In the middle of this site is a tryptophan, a broad, flat, greasy surface on a target helix, ringed by an unusual number of lysines and arginines. A binder has to satisfy both characters at once: oily contact for the ring, negative charge for its neighbours. The target is a bacterial DUF86 domain-containing protein, and the binder is a 68-residue minibinder.

Structures and outcomes alike are computed, not measured: a model judges predicted interfaces, and whether any of these designs really binds is unknown.

Target sequence: MSSKPRKWKFRLRHVLEAIDRIEAYTSGLTVDQMAADRQRLDAVVWNLTVIGEAVRHIPDTVVSSYPEVPWSQMRGIRNRIVHEYDRLDTDIIWNVVQNELPPLIPVLQRILLEAAE

Starting binder sequence: DEIKEKLKAILEKYYLKAKQAESEDELLDVFSAGYDEIYDVSGEEGRKYIDILEKLLFFRYAKFLAQQ

Predicted complex (target, then binder):
């Protein structure tokens, strides 16, 4: 509907950059090494939260057109990584980082190409 | 230039709002609003200002995490 440059596409490019940053922060580490470096852990968590926030702004038409993306899991990242008493769940964070984010990259890149510039 | 001054004022406004945020949810609302305002002024050319906003808000966000 909107005739303006796609603000949601701009936010989706930001998601890809956040994934890149997370990979850079965690490459070559174990989960224990990530969890032991508080500045790194906080940066990873921030970027996961940025991803979830950006996904909240993706139009429903895009969401329904790309059901292979787990949109609801991405929107819920913040709630998924925080345990009771606001503690971070480093095992869930690690699983998201290692297993859930990398397969998204090619799909998100395709969305950016297919939704007209 | 005039657009740069507007963007700097937006960063200052949202940095102050971020310092007043009392929860992570409130901080994320501040981030989203600042993001939108920067984009509305400058479109994609304002990306470096959104990056600055993100860094400013990350410092505040990290303080919330440290309080846990």
């Amino acid at each position: 509907m909107s005739s303006k440059p796609r603000k949601w596409k701009f936010r989706l490019r930001h998601v890809l950059e956040a994934i890149d940053r997370i990979e850079a922060y965690t490459s070559g580490l174990t989960v224990d090494q990530m969890a032991a470096d508080r500045q790194r852990l906080d940066a990873v968590v921030w970027n996961l939260t940025v991803i979830g926030e950006a996904v909240r702004h993706i139009p429903d038409t895009v969401v329904s057109s790309y059901p292979e993306v787990p949109w609801s899991q991405m929107r819920g990242i913040r709630n998924r990584i925080v345990h009771e008493y606001d503690r971070l769940d480093t095992d869930i964070i690690w699983n998201v980082v290692q297993n859930e984010l990398p397969p998204l990259i090619p799909v998100l890149q395709r969305i950016l190409l297919e939704a007209a510039e | 230039d005039e657009i740069k001054e507007k963007l700097k004022a937006i960063l200052e406004k949202y940095y102050l709002k971020a310092k007043q945020a009392e929860s992570e949810d409130e901080l994320l609302d501040v981030f989203s609003a600042g993001y939108d305002e920067i984009y509305d002024v400058s479109g994609e050319e304002g990306r470096k200002y959104i990056d600055i906003l993100e860094k400013l808000l990350f410092f505040r966000y990290a303080k919330f995490l440290a309080q846990q």

The tryptophan is the target's W46. In the starting model, binder helices 2 and 3 do nearly all the work. F31, E54, F58 and Y61 of the binder pack on W46, while D36, D40 and E44 pair with basic target residues near F10. Each trial below alters the running best, which at first is this starting design.

## Trial 1: D36N

What happens to predicted binding if we go with D36N? D36 sits on binder helix 2 and forms salt bridges with the target's K7 and R11.

Prediction: It gets weaker. N36 hardly reaches K7 or R11. The likely reason is charge: asparagine is similar in size to aspartate but neutral, so it can't form a salt bridge with either. D36 stays.

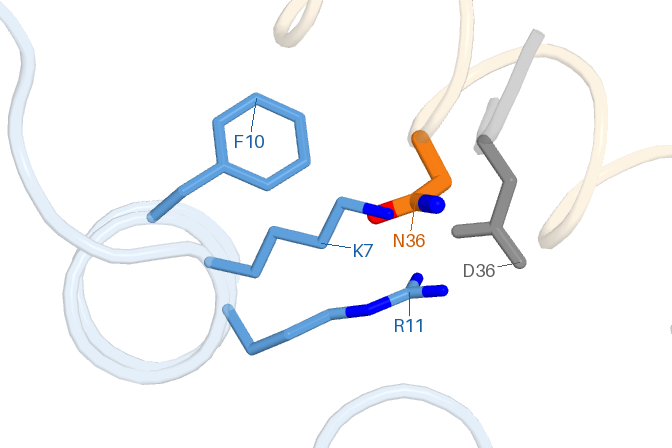
Close-up of D36N with target residues K7, F10 and R11; the old side chain is gray, the new one orange and the target blue. Throughout, dashed lines are the polar contacts of just the one model drawn; the text goes by what most predictions agree on, which may be fewer bonds.

## Trial 2: I3V + Y35F

May I ask you to tell me whether the I3V + Y35F variant is predicted to bind the target less or more avidly than the running best? I3, on binder helix 1, has no steady target contact. Y35, on helix 2, packs on the target's F10, R11 and H14.

Prediction: More avidly. F35 keeps all three contacts, and V3 still has none. Perhaps the pocket prefers a ring without a polar hydroxyl, but the two changes came together, so neither gets sole credit. Both carry forward.

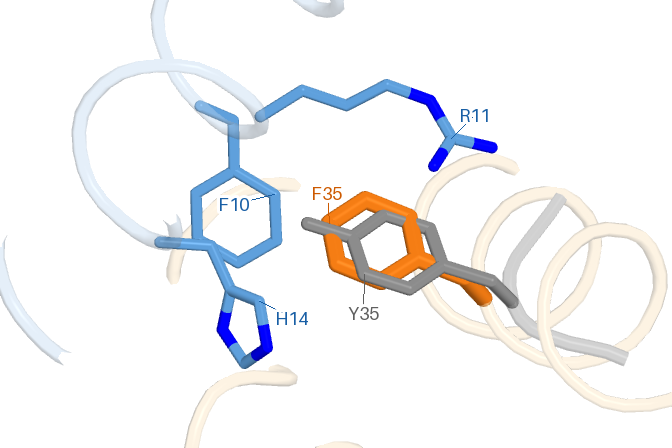
Close-up of Y35F with target residues F10, R11 and H14.

## Trial 3: E54Y + Y61E

Could you be kind and say whether after E54Y + Y61E the binder is predicted to attach to the target better than before? Both residues are on binder helix 3. E54 hydrogen-bonds to H14 and W46, pairs with R21 and packs on W46; Y61 packs on V45 and W46.

Prediction: No, it attaches far less well. Y54 packs on W46, N47 and V50 and hydrogen-bonds to N47, but the salt bridge to R21 is gone. E61 keeps only W46. A plausible reading is that charge and ring have each landed in the other's place, though the pair can't be separated. The running best is unchanged.

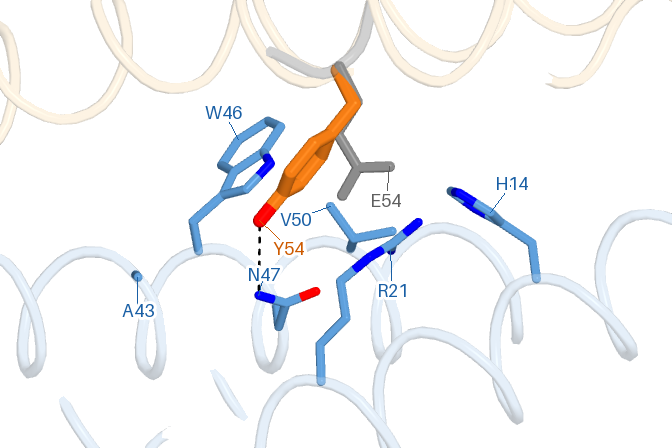
Close-up of E54Y with target residues H14, R21, A43, W46, N47 and V50.

## Trial 4: D36E

Weaker or stronger, by prediction: the binder with D36E? This returns to helix 2, where D36 bridges K7 and R11, and keeps the charge while lengthening the side chain.

Prediction: Weaker. E36 still bridges both K7 and R11, and even packs on K7. Nearby, F31 loses V50 and the backbone of S32 loses its hydrogen bond to R11. The longer side chain may disturb these neighbours. D36 stays.

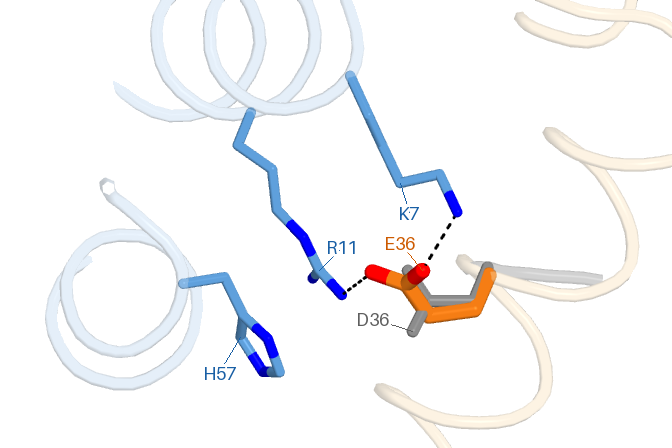
Close-up of D36E with target residues K7, R11 and H57.

## Trial 5: Y39L

What happens to predicted binding if we go with Y39L? Y39, further along helix 2, packs on the target's S3, K7 and F10, and its side chain hydrogen-bonds to the backbone of S3.

Prediction: Nothing really; it's roughly unchanged. L39 loses S3 but still packs on K7 and F10, so greasy contact may be most of what this position supplies. The change isn't carried forward.

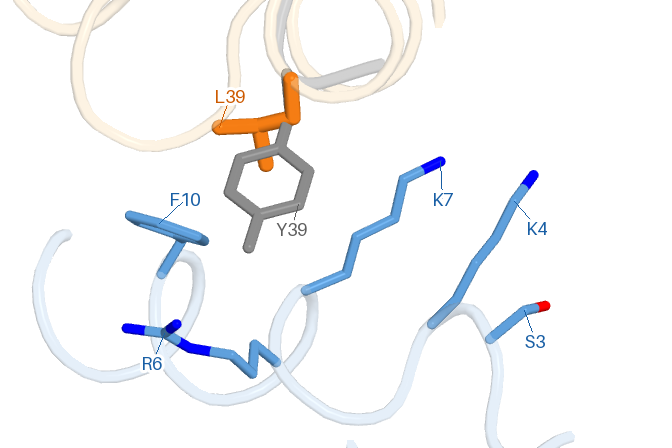
Close-up of Y39L with target residues S3, K4, R6, K7 and F10.

## Trial 6: Y39E

May I ask whether the Y39E variant is predicted to bind less or more avidly than the running best? The same tyrosine, touching S3, K7 and F10, now gives way to a negative charge in a basic neighbourhood.

Prediction: Less avidly. E39 packs only on F10 and forms no salt bridge, while D36 loses its own with K7. A charged side chain is probably a poor partner for F10's ring. Y39 stays.

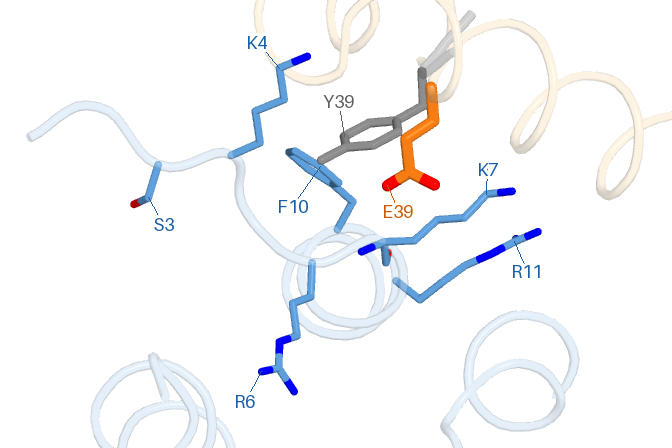
Close-up of Y39E with target residues S3, K4, R6, K7, F10 and R11.

## Trial 7: Y39F + R47A

Is the binder predicted to attach better after Y39F + R47A? Y39 has the contacts just described. R47, on helix 3, packs on F10 and forms a salt bridge with the target's E17.

Prediction: No, about as before. F39 packs on R6, K7 and F10; A47 still touches F10 but can't pair with E17. The aromatic contact kept at 39 may help hold the balance, though the pair hides each change's share. Neither is carried forward.

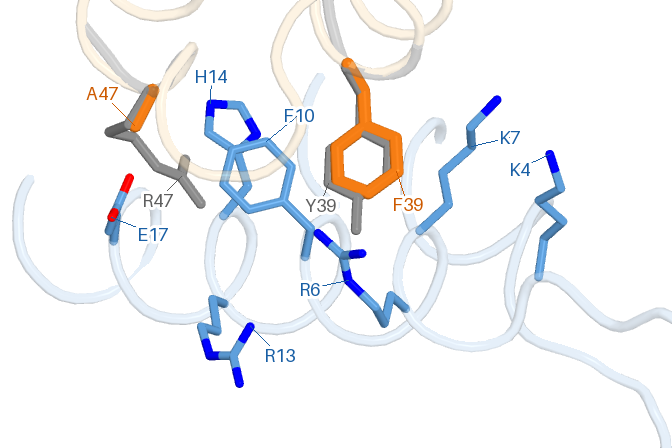
Close-up of Y39F and R47A with target residues K4, R6, K7, F10, R13, H14 and E17.

## Trial 8: E24D + D40T

Weaker or stronger, by prediction: the binder with E24D + D40T? These sit towards opposite ends of helix 2. E24 bridges R78; D40 bridges K7 and packs on K4.

Prediction: Weaker. D24 scarcely meets R78, and T40 has no steady target contact. Aspartate is shorter than glutamate and threonine is uncharged, so both salt bridges are plausibly lost for simple reasons. Which loss matters more is unclear. Both originals stay.

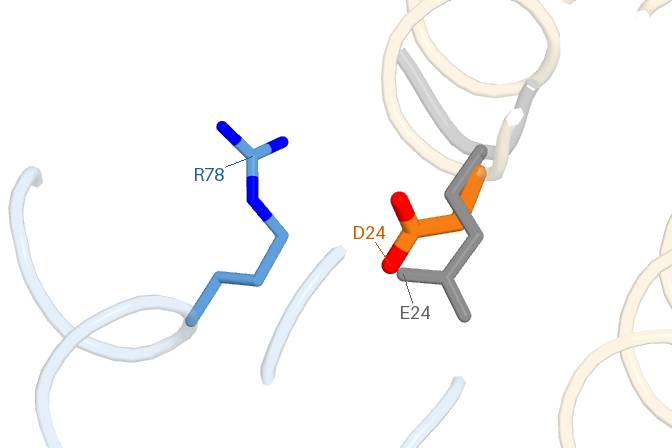
Close-up of E24D with target residue R78.

## Trial 9: F35Y + R47A

What happens to predicted binding if we go with F35Y + R47A? F35 packs on F10, R11 and H14; R47 packs on F10 and bridges E17.

Prediction: It gets weaker. Y35 keeps its packing and gains a hydrogen bond to the backbone of F10, while A47 is left with little contact. The lost charge pair with E17 may contribute, but R47A was also in the roughly neutral Trial 7, so the blame can't be assigned. F35 and R47 stay.

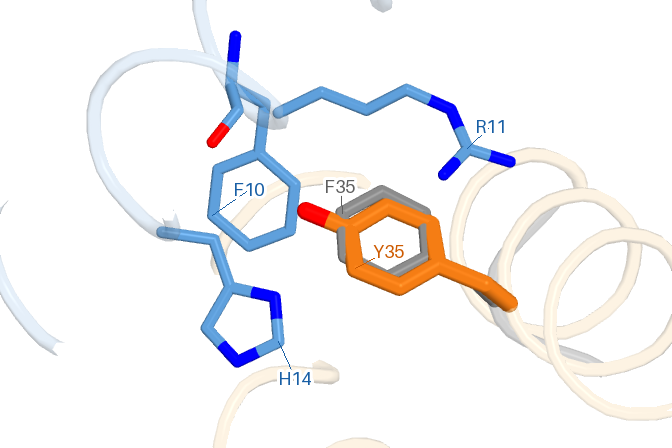
Close-up of F35Y with target residues F10, R11 and H14.

## Trial 10: D40G + I50Y

Would the D40G + I50Y variant be predicted to bind less or more avidly than the running best? D40 bridges K7 and packs on K4; I50, on helix 3, packs on F10.

Prediction: Less avidly. G40 touches nothing steadily. Y50 still packs on F10, but R47 no longer does. Losing the charge at 40 is a likely part of the cost; the larger ring at 50 may be another. Neither change is kept.

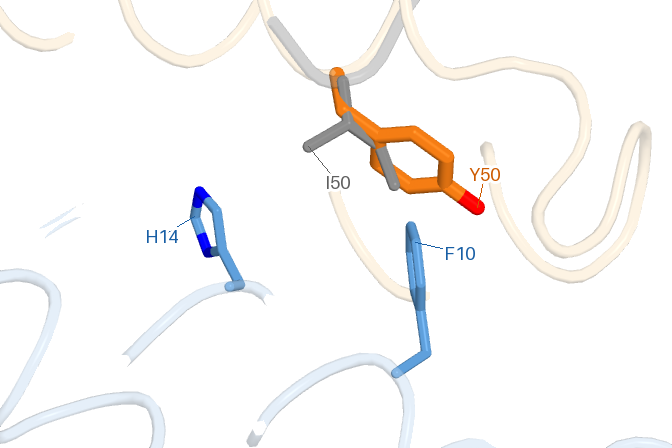
Close-up of I50Y with target residues F10 and H14.

## Trial 11: D40W

Could you say whether after D40W alone the binder is predicted to attach better than before? The aspartate's partners are again K7, by salt bridge, and K4, by packing.

Prediction: No, it attaches less well. W40 has only slight contact with K4 and none with K7. Bulk doesn't appear to replace a negative charge beside two lysines. D40 stays.

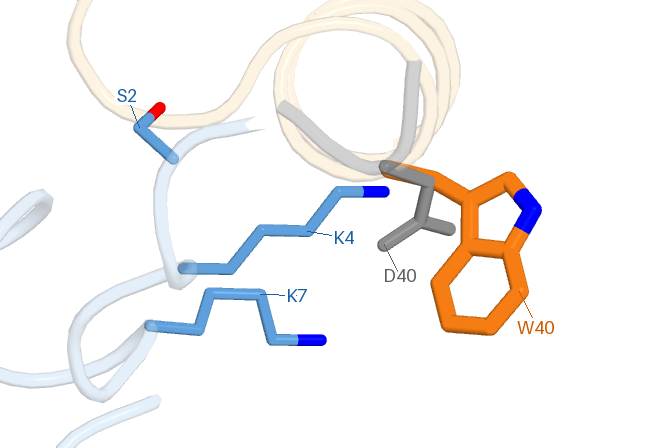
Close-up of D40W with target residues S2, K4 and K7.

## Trial 12: D40P

Weaker or stronger, by prediction: the binder with D40P? The position and its lysine partners are the same, but proline is a residue that fits poorly within helices.

Prediction: Weaker. P40 has no steady contact. Elsewhere, D25 gains a salt bridge with R78, but F31 loses V50 and F35 loses H14. The missing charge, perhaps with some strain in the helix, would fit this. D40 stays.

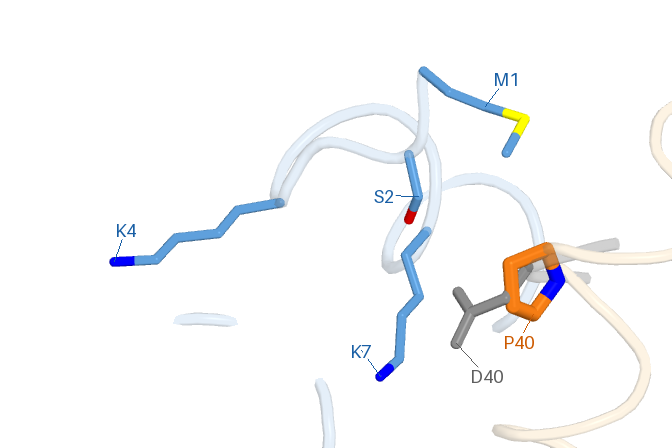
Close-up of D40P with target residues M1, S2, K4 and K7.

## Trial 13: Y61F

What happens to predicted binding if we go with Y61F? Y61, on helix 3, packs on V45 and W46.

Prediction: It improves. F61 packs on the same two residues, and D40's backbone gains a hydrogen bond to K4. Dropping a polar hydroxyl from a greasy contact is the likely benefit. F61 carries forward.

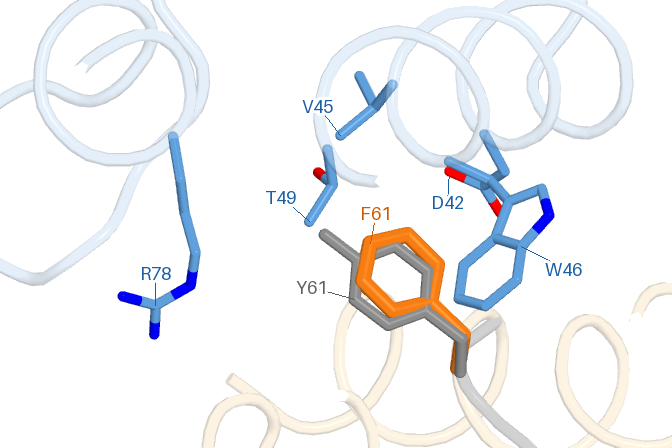
Close-up of Y61F with target residues D42, V45, W46, T49 and R78.

## Trial 14: F35Q + E54Q

Is the F35Q + E54Q variant predicted to bind less or more avidly than the running best? F35 packs on F10, R11 and H14. E54 bridges R21, hydrogen-bonds to H14 and W46, and packs on W46.

Prediction: Far less avidly. Q35 keeps only a hydrogen bond to H14; Q54 packs on W46 and hydrogen-bonds to R21. One change removes a ring and the other a charge, and either could hurt, but they aren't separated here. Both originals stay.

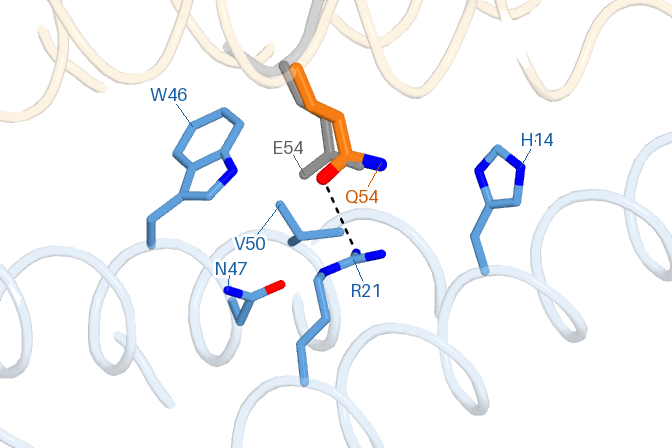
Close-up of E54Q with target residues H14, R21, W46, N47 and V50.

## Trial 15: S32L

Is the binder predicted to attach better after S32L? S32, on helix 2, hydrogen-bonds to the target's R11, E53 and H57 and packs on E53.

Prediction: No, it attaches far less well. L32 still packs on E53, but every one of those hydrogen bonds is gone. Leucine's side chain can't form them, and it leaves polar partners facing grease. S32 stays.

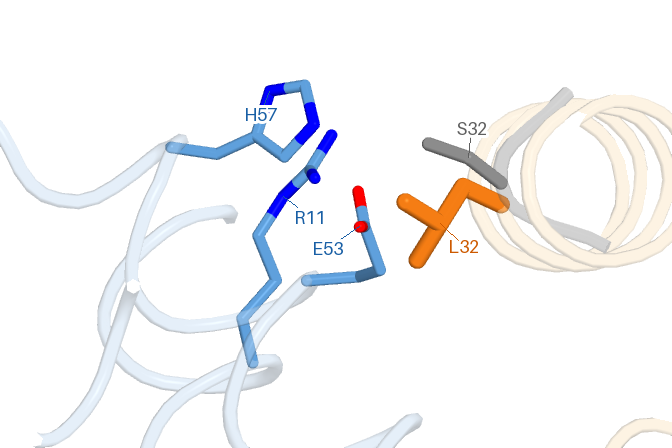
Close-up of S32L with target residues R11, E53 and H57.

## Trial 16: L28F + F35K

Weaker or stronger, by prediction: the binder with L28F + F35K? Both are on helix 2. L28 packs on T49; F35 packs on F10, R11 and H14.

Prediction: Far weaker. F28 gains W46, V50 and E53. K35 bridges E53 and still meets H14, but loses F10 and brings its positive charge close to R11. That repulsion is a likely cost, though the pair leaves F28's own effect unknown. Neither is kept.

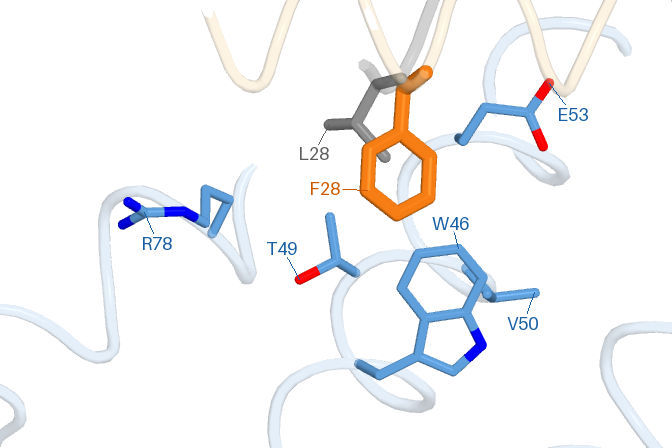
Close-up of L28F with target residues W46, T49, V50, E53 and R78.

## Trial 17: E54D + L57F

What happens to predicted binding if we go with E54D + L57F? On helix 3, E54 has its bridge to R21 and its contacts with H14 and W46, while L57 only grazes W46.

Prediction: It improves. D54 keeps all of E54's contacts, and F57 now packs on W46. An extra ring against the tryptophan is a plausible gain, but the two changes share the credit. Both carry forward.

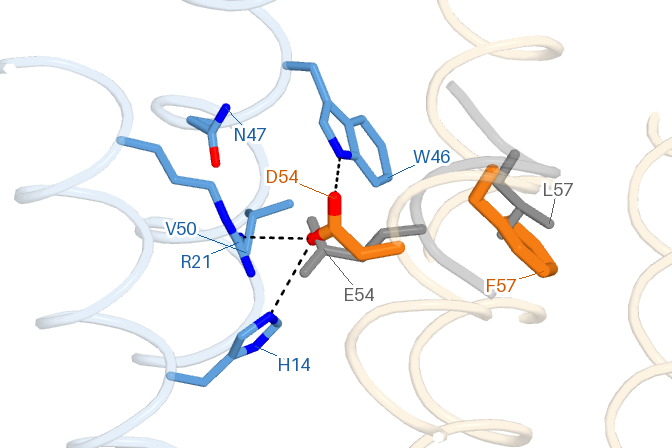
Close-up of E54D and L57F with target residues H14, R21, W46, N47 and V50.

## Trial 18: L65I

Would the L65I variant be predicted to bind less or more avidly than the running best? L65, near the end of helix 3, packs on D42 and V45, and its backbone hydrogen-bonds to R38.

Prediction: Less avidly. I65 packs only on D42, and the backbone hydrogen bond is lost. Isoleucine is as greasy as leucine but differently shaped, so fit is the likelier issue. L65 stays.

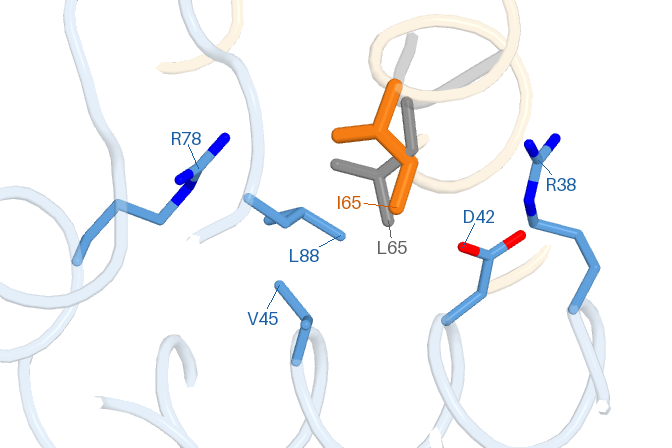
Close-up of L65I with target residues R38, D42, V45, R78 and L88.

## What this target wants from a binder

The overall best is the design from Trial 17, carrying I3V, Y35F, E54D, L57F and Y61F. Its binding is predicted to be far stronger than the start's.

Final binder sequence: DEVKEKLKAILEKYYLKAKQAESEDELLDVFSAGFDEIYDVSGEEGRKYIDILDKLFFFRFAKFLAQQ

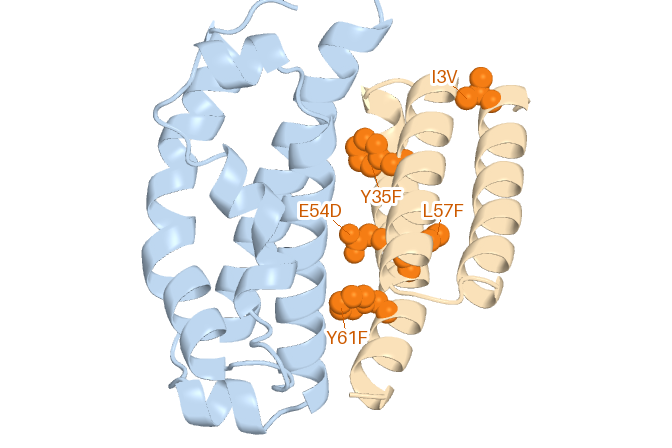
The whole final complex, with the target pale blue, the binder pale orange and the side chains that differ from the start as orange spheres.

The predictions favor a greasy, aromatic patch around W46. Binder F31, F57, F58 and F61 all pack there, and at 61 phenylalanine beats tyrosine in a clean single change. F35 does a similar job against F10, R11 and H14; glutamine and lysine there appear only in pairs that fare far worse, and tyrosine only in a pair that fares worse.

Around that patch, the predictions favor acids placed to meet basic residues. Position 36 wants aspartate for K7 and R11: neither the neutral asparagine nor the longer glutamate does as well. Position 40 wants aspartate near K4 and K7, as all four replacements come out weaker, two of them alone. Position 54 wants an acid for R21; aspartate and glutamate both serve, while tyrosine and glutamine appear only in much weaker pairs.

Position 32 wants a small polar serine for R11, E53 and H57, and 65 wants leucine. Position 39 is more forgiving: leucine holds level, phenylalanine does so in a pair, and glutamate loses ground. R47 remains uncertain, since its loss is tolerated in one pair but not in another.

What to avoid, on these predictions, is grease at position 32, a positive charge beside R11, and the loss of an acid that already has a basic partner.